The binder covers a largely helical surface of the target, a GYD domain-containing protein from an Anaerolineae bacterium. Alanines, valines and a methionine make up much of this patch, which also takes in some strand residues and a few charged side chains.

Target sequence: MTRYFVQGTYTAEGVKRLIKDGGSGRQESASQLFAAAGGSLECLYFSSVGPSYYIIIDMPDKESAMAIAATGVVNGTITVDQVVELLTPVEMDEAIKKTPLYHSLEK

Starting binder, a 66-residue minibinder: SLSPEEKKERREGKKALIELGEELVEIIEEVEEDEDGDEEMFRKAFEKYKKKNKKKFKKVKKVYLN

Modelled complex:
Amino acid sequence: MTRYFVQGTYTAEGVKRLIKDGGSGRQESASQLFAAAGGSLECLYFSSVGPSYYIIIDMPDKESAMAIAATGVVNGTITVDQVVELLTPVEMDEAIKKTPLYHSLEK
Amino acid sequence: SLSPEEKKERREGKKALIELGEELVEIIEEVEEDEDGDEEMFRKAFEKYKKKNKKKFKKVKKVYLN
């Protein structure tokens, strides 16, 4: 399981659907879809000033994350602008320990 | 400015993303229409879909996930 940050934008059609479903309705339907793919929706936020969305998802692989996001693109409701694989602070600590630079910083 | 190679990669990545999404939407619809359709049926189909489409996922990664 790996966390991904996804940021994108609602299209005009996507905004129309968002108004009908509501933000909580969108969260519920997105949560169900990510769960069916073996992951989970950790959070969903909307920009207060534009049609942007921001999610953090926990997925078995990046293919699963991209595939689910692609369904929204195909339906003409969203664009996907950025996908970033994330590390927790603990995961970051482990990644740092594996580099030669980390070992040179220990005295 | 974008090189011809970079423009080609963007076109191929966008096309692959659309094709991946179209196939997945079809799978979702088929599972929803099946009387016995459930989360396990979707997950089995989803794993097959990921294996089948490895080349397309590579093209999408080049554009979206450097």

Every structure here is computed, and every binding outcome is judged from those models rather than measured. Each variant mutates the current lead and is compared with it, beginning with the starting binder.

## Variant 1: F46M

Does binding survive F46M intact?

Prediction: Yes, essentially intact, and the lead stays. Phe46, in the binder's second helix, rests against the target's Ala37, Ser64 and Ala67. Methionine keeps only the Ser64 contact, so a flexible, nonpolar chain seems an adequate substitute for the ring.

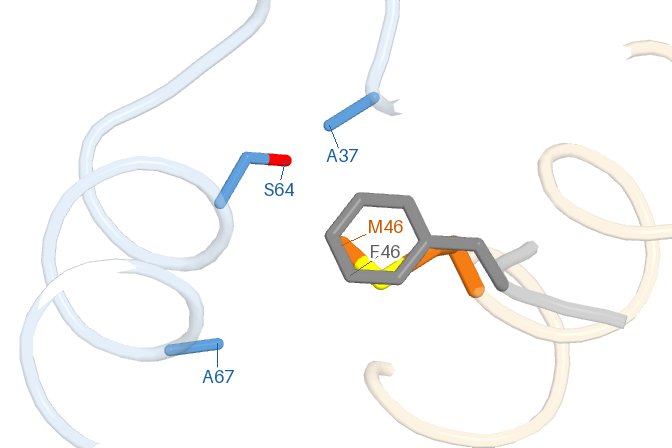
F46M beside the target's Ala37, Ser64 and Ala67, with the old side chain gray, the new one orange and target residues blue. Throughout, dashed lines are the polar contacts of just the one model drawn; the text follows the consensus of the predictions, so the two can differ.

## Variant 2: I18V

What would you expect from I18V?

Prediction: Roughly unchanged binding, so the lead stays. Ile18, in the first helix, only grazes the target's Val74, as does the smaller valine. There is apparently little here to lose.

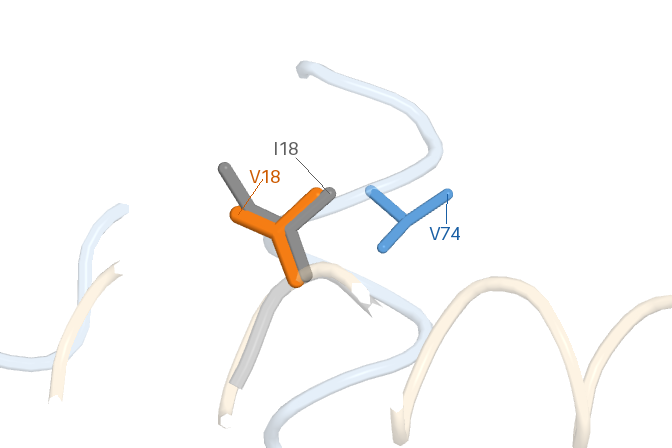
I18V near the target's Val74.

## Variant 3: F46Y and K61Q

Would you keep a variant with F46Y and K61Q, or drop it?

Prediction: Drop it; binding suffers badly. Tyr46 hydrogen-bonds to the target's Ser64 but loses Ala67, while the binder's Lys50 gives up its own bond to Ser64 and its packing on target Glu63. Gln61, in the second helix, keeps target Lys62 and adds Met66. The new hydroxyl may disrupt a snug site, but neither mutation can be blamed alone.

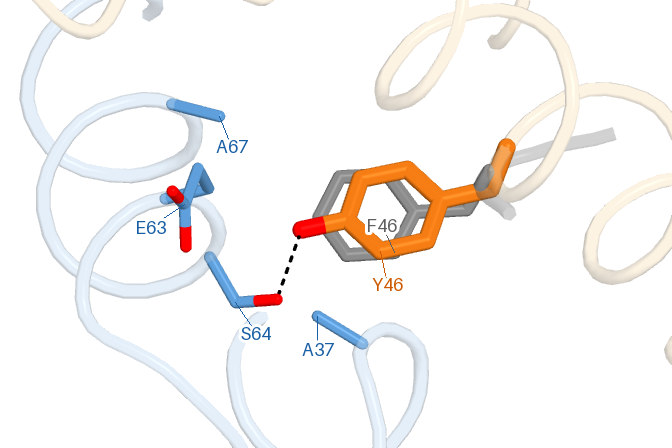
F46Y with the target's Ala37, Glu63, Ser64 and Ala67.

## Variant 4: L17F

Does L17F impair binding?

Prediction: No, it improves binding, and this variant becomes the current lead. Leu17, in the first helix, packs only against the target's Ala70. Phenylalanine also reaches Met66, Val73 and Val80, probably filling a hydrophobic hollow that leucine leaves partly empty. The binder's Tyr64 settles against target Met66 too.

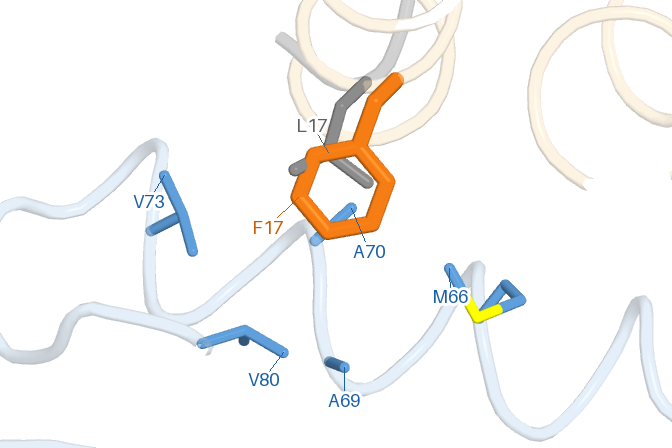
L17F among the target's Met66, Ala69, Ala70, Val73 and Val80.

## Variant 5: E35P

What does E35P do to binding?

Prediction: Nothing notable; binding holds steady and the lead stays. Position 35 lies in a binder loop, where neither glutamate nor proline makes lasting contact with the target.

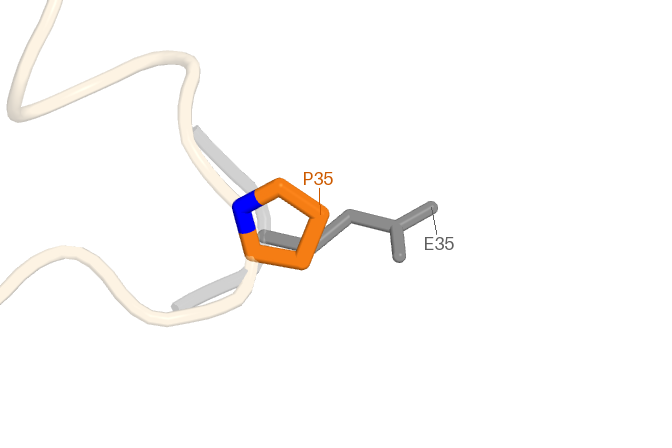
E35P, with no target residue close enough to draw.

## Variant 6: E39L and K61F

Does binding survive E39L and K61F together?

Prediction: Yes, and it improves, so both mutations enter the current lead. Leu39, in the second helix, lies against the target's Ala36 as glutamate does, but offers that methyl group a nonpolar partner. Lys61 forms a salt bridge with target Glu63, yet sits near the like-charged Lys62. Phe61 trades both charge interactions for packing against Lys62, Glu63 and Met66. The binder's Tyr64 also gains a hydrogen bond to the backbone of target Val80. Either mutation, or both, could account for the gain.

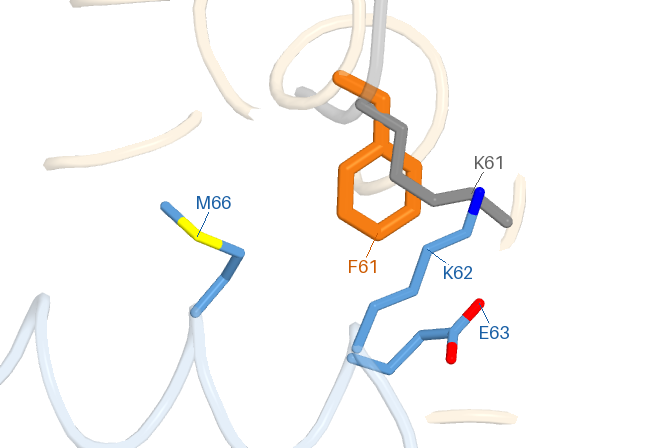
K61F with the target's Lys62, Glu63 and Met66.

## Variant 7: I18Y

What would you expect if I18Y were applied?

Prediction: About the same binding, and no change of lead. Ile18 brushes the target's Val73 and Val74, whereas tyrosine packs properly against Val74. The extra contact seems too peripheral to matter.

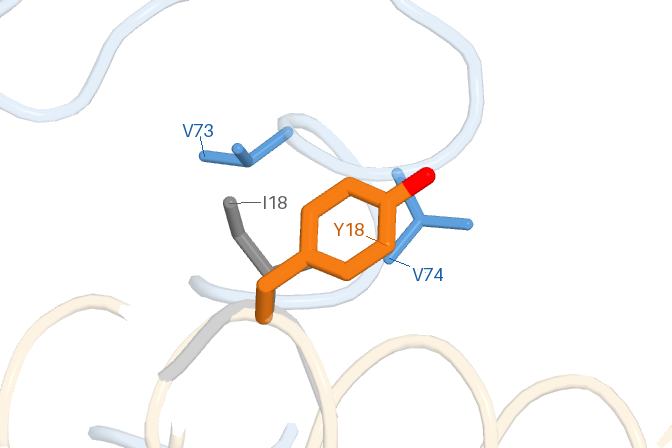
I18Y near the target's Val73 and Val74.

## Variant 8: L39F

Would you keep the L39F variant or drop it?

Prediction: Drop it; binding suffers. Like leucine, the ring packs against the target's Ala36. The binder's Phe42 regains a contact with target Ala37, but its Arg43 loses a hydrogen bond to the backbone of target Ala35. The added bulk may nudge this end of the helix out of place.

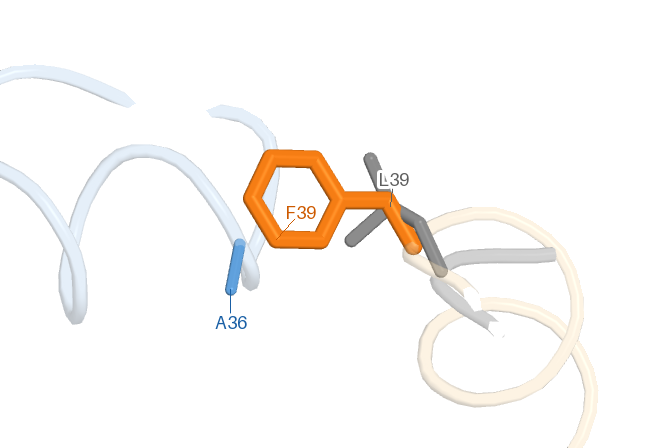
L39F against the target's Ala36.

## Variant 9: F46R and Y64W

Do F46R and Y64W impair binding?

Prediction: Yes, severely, and the lead stays. Arg46 abandons the target's Ser64 and Ala67 and hydrogen-bonds to the backbone of Ala36 and Ala37, while the binder's Arg43 loses its bonds to the target backbone. In the binder's closing loop, Trp64 keeps target Met66 and Val83 but loses the packing and hydrogen bond that tyrosine makes with Val80. The binder's Phe17 loses that valine too. Both a charge among alanines and the loss of tyrosine's hydroxyl are plausible causes.

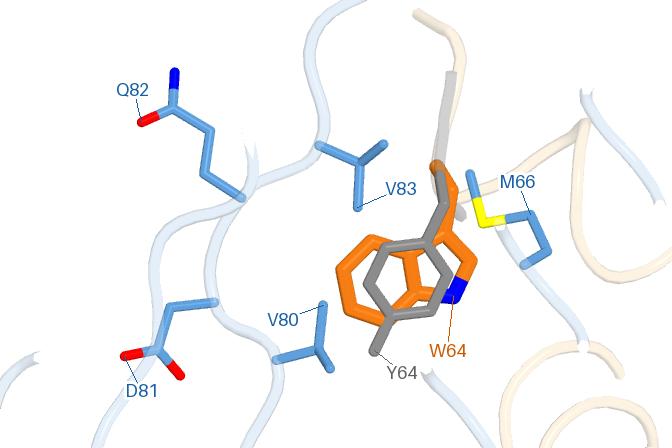
Y64W with the target's Met66, Val80, Asp81, Gln82 and Val83.

## Variant 10: E35P

What does E35P do to binding in the current lead?

Prediction: It strengthens binding, and the proline is carried forward. Position 35 still makes no steady contact with the target. Elsewhere, the binder's Tyr49 gains packing on target Ala67, and its Glu47 no longer sits near the like-charged target Asp61. Proline may stiffen the loop and adjust the following helix, but the contacts do not settle why it helps here and is neutral in variant 5.

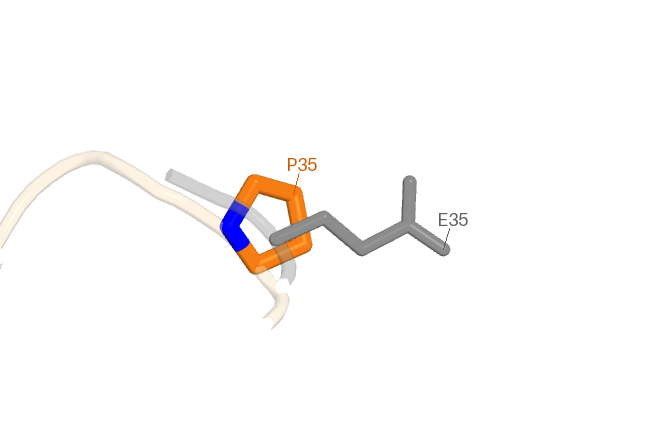
E35P, with no target residue within drawing range.

## Variant 11: R43V

Does binding survive R43V intact?

Prediction: Yes, about intact, and the lead stays. Arg43, in the second helix, hydrogen-bonds to the backbone of the target's Ala35 and Ala36, whereas valine merely skims Ala36. These bonds appear dispensable, which suggests that their loss alone does not explain variants 8 and 9.

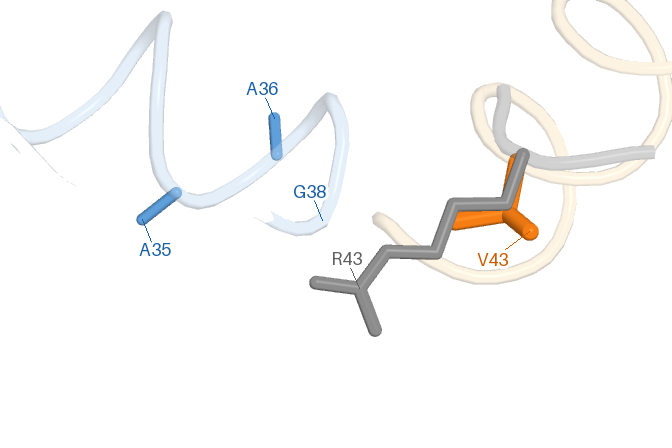
R43V near the target's Ala35, Ala36 and Gly38.

## Variant 12: I18Y

What would you expect from I18Y now that the lead carries Pro35?

Prediction: Roughly unchanged binding, so Ile18 remains. Tyrosine again replaces glancing contacts with the target's Val73 and Val74 with firmer packing on Val74. Side-chain size seems to matter little here.

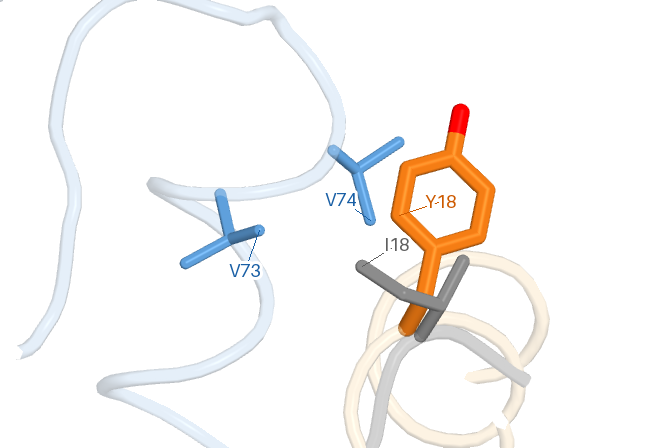
I18Y beside the target's Val73 and Val74.

## Variant 13: F46H and F57L

Would you keep a variant carrying F46H and F57L?

Prediction: Drop it; binding falls sharply. His46 hydrogen-bonds to the target's Ser64 but gives up phenylalanine's packing on Ala37, Ser64 and Ala67. Leu57, farther along the second helix, holds target Glu63 but also loses Ala67. Uncovering that alanine from two sides may be costly. This is the third large predicted loss with a more polar residue at 46, though each comes with a second mutation.

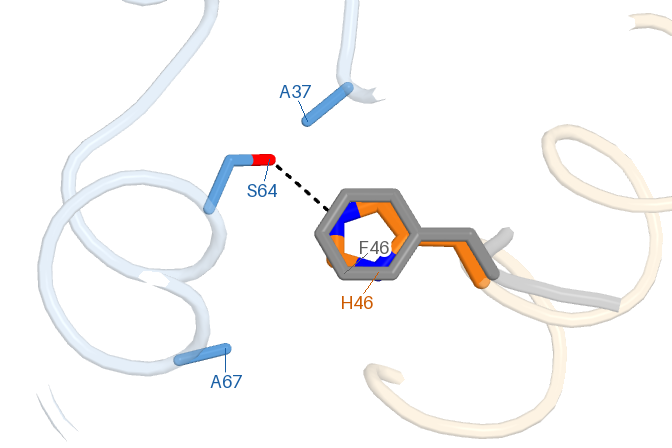
F46H with the target's Ala37, Ser64 and Ala67.

## Variant 14: F42Y and F57W

Do F42Y and F57W impair binding?

Prediction: No; binding is much the same, and the lead stays. Tyr42, in the second helix, keeps phenylalanine's contact with the target's Ala36, and Trp57 keeps target Glu63 and Ala67. Swapping one aromatic ring for another seems to preserve the packing. The binder's Tyr64 loses its hydrogen bond to target Val80 without evident net cost.

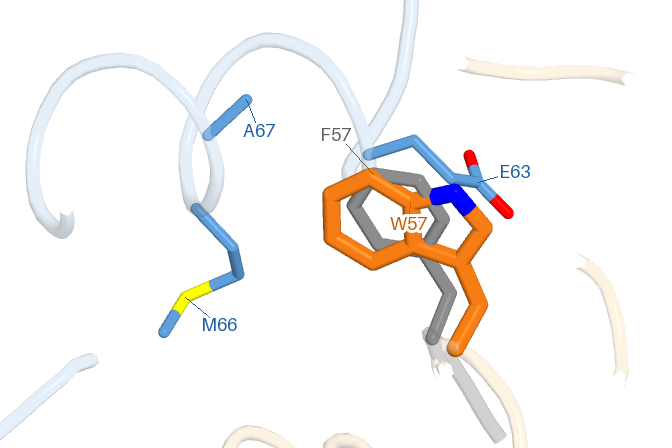
F57W with the target's Glu63, Met66 and Ala67.

## Variant 15: K50N

What does K50N do to binding?

Prediction: Nothing notable, and Lys50 remains. This second-helix lysine forms a salt bridge with the target's Asp61, packs against Glu63 and hydrogen-bonds to Ser64. Asparagine hardly reaches the last two and loses the bridge. Such polar contacts may earn little because water can satisfy the same groups.

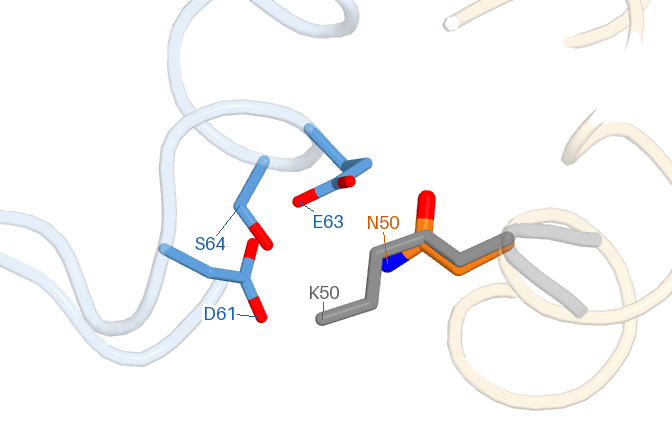
K50N near the target's Asp61, Glu63 and Ser64.

## Variant 16: F17S

Does binding survive F17S intact?

Prediction: No, it weakens, and Phe17 stays. The ring lies against the target's Met66, Ala69, Ala70, Val73 and Val80, while serine only just reaches Ala70. Together with L17F, this suggests that the hollow rewards a large hydrophobic side chain.

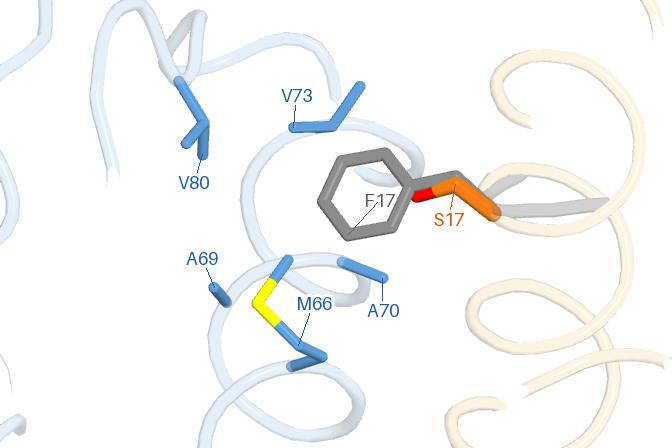
F17S among the target's Met66, Ala69, Ala70, Val73 and Val80.

## Variant 17: F42E and F61I

What would you expect from F42E combined with F61I?

Prediction: Likely weaker binding, so the lead stays. Glu42 lets go of most of the ring's contact with the target's Ala36 and brings a charge near a nonpolar spot. Ile61 retains target Lys62 and Glu63 but misses Met66. Both mutations give up hydrophobic packing, and their shares of the loss cannot be separated.

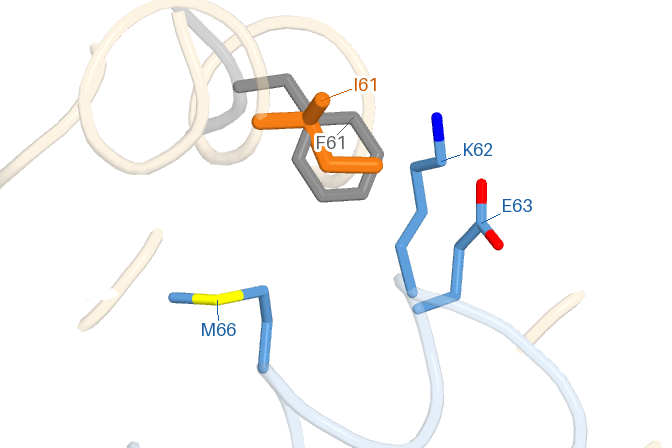
F61I with the target's Lys62, Glu63 and Met66.

## Variant 18: L24N

Would you keep the L24N variant or drop it?

Prediction: Drop it; binding suffers greatly. Leu24, in the first helix, nestles against the target's Ala67, Ile68 and Thr71. With asparagine, no reliable bound arrangement emerges, so its contacts are unknown. A polar amide probably fits poorly in this mostly nonpolar site.

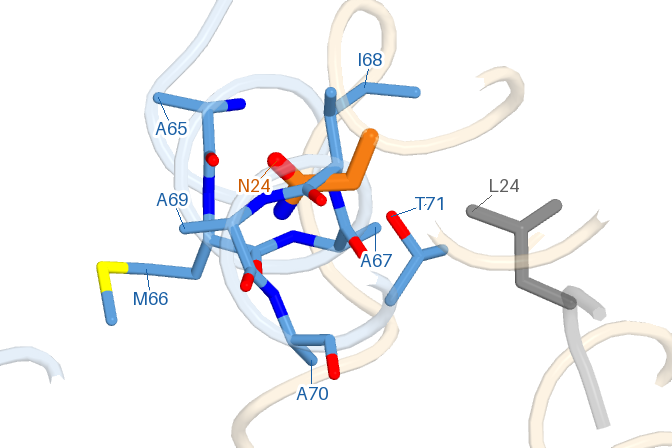
L24N laid onto the earlier design's pose, beside the target's stretch from Ala65 to Thr71.

## What the target favors

The best design is variant 10, which carries L17F, E35P, E39L and K61F. It is predicted to bind far better than the starting binder, with a confidently modelled interface.

Final binder: SLSPEEKKERREGKKAFIELGEELVEIIEEVEEDPDGDLEMFRKAFEKYKKKNKKKFKKVFKVYLN

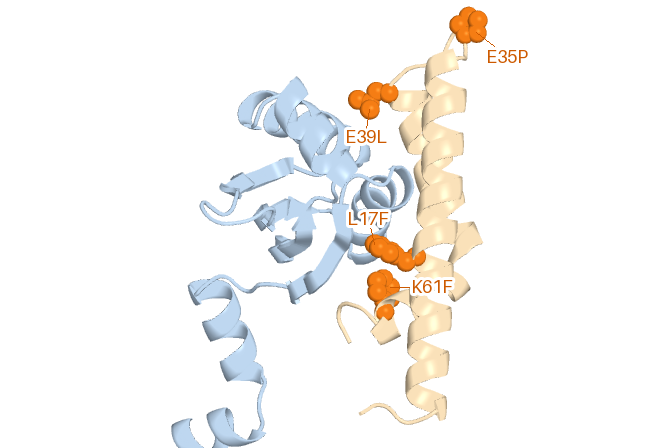
The final complex, with the target pale blue, the binder pale orange and the side chains that differ from the start as orange spheres.

The predictions favor hydrophobic coverage of the target helix around Met66, Ala67 and Ala70. The clearest evidence is for a large ring at binder position 17 and a nonpolar side chain such as leucine at 24. Position 46 accepts phenylalanine or methionine. Paired mutations suggest, less firmly, aromatic residues at binder positions 42, 57 and 61, and leucine at 39. The binder's Tyr64 and Leu65 extend the modelled interface onto the target's strands, and proline at 35 helps once Leu39 and Phe61 are present.

Binder position 18 tolerates both smaller and larger side chains, and the polar contacts of Arg43 or Lys50 can each be given up at little predicted cost. The models argue against small polar residues at 17 or 24, phenylalanine at 39 and, more tentatively, polar or charged residues at 46 and glutamate at 42.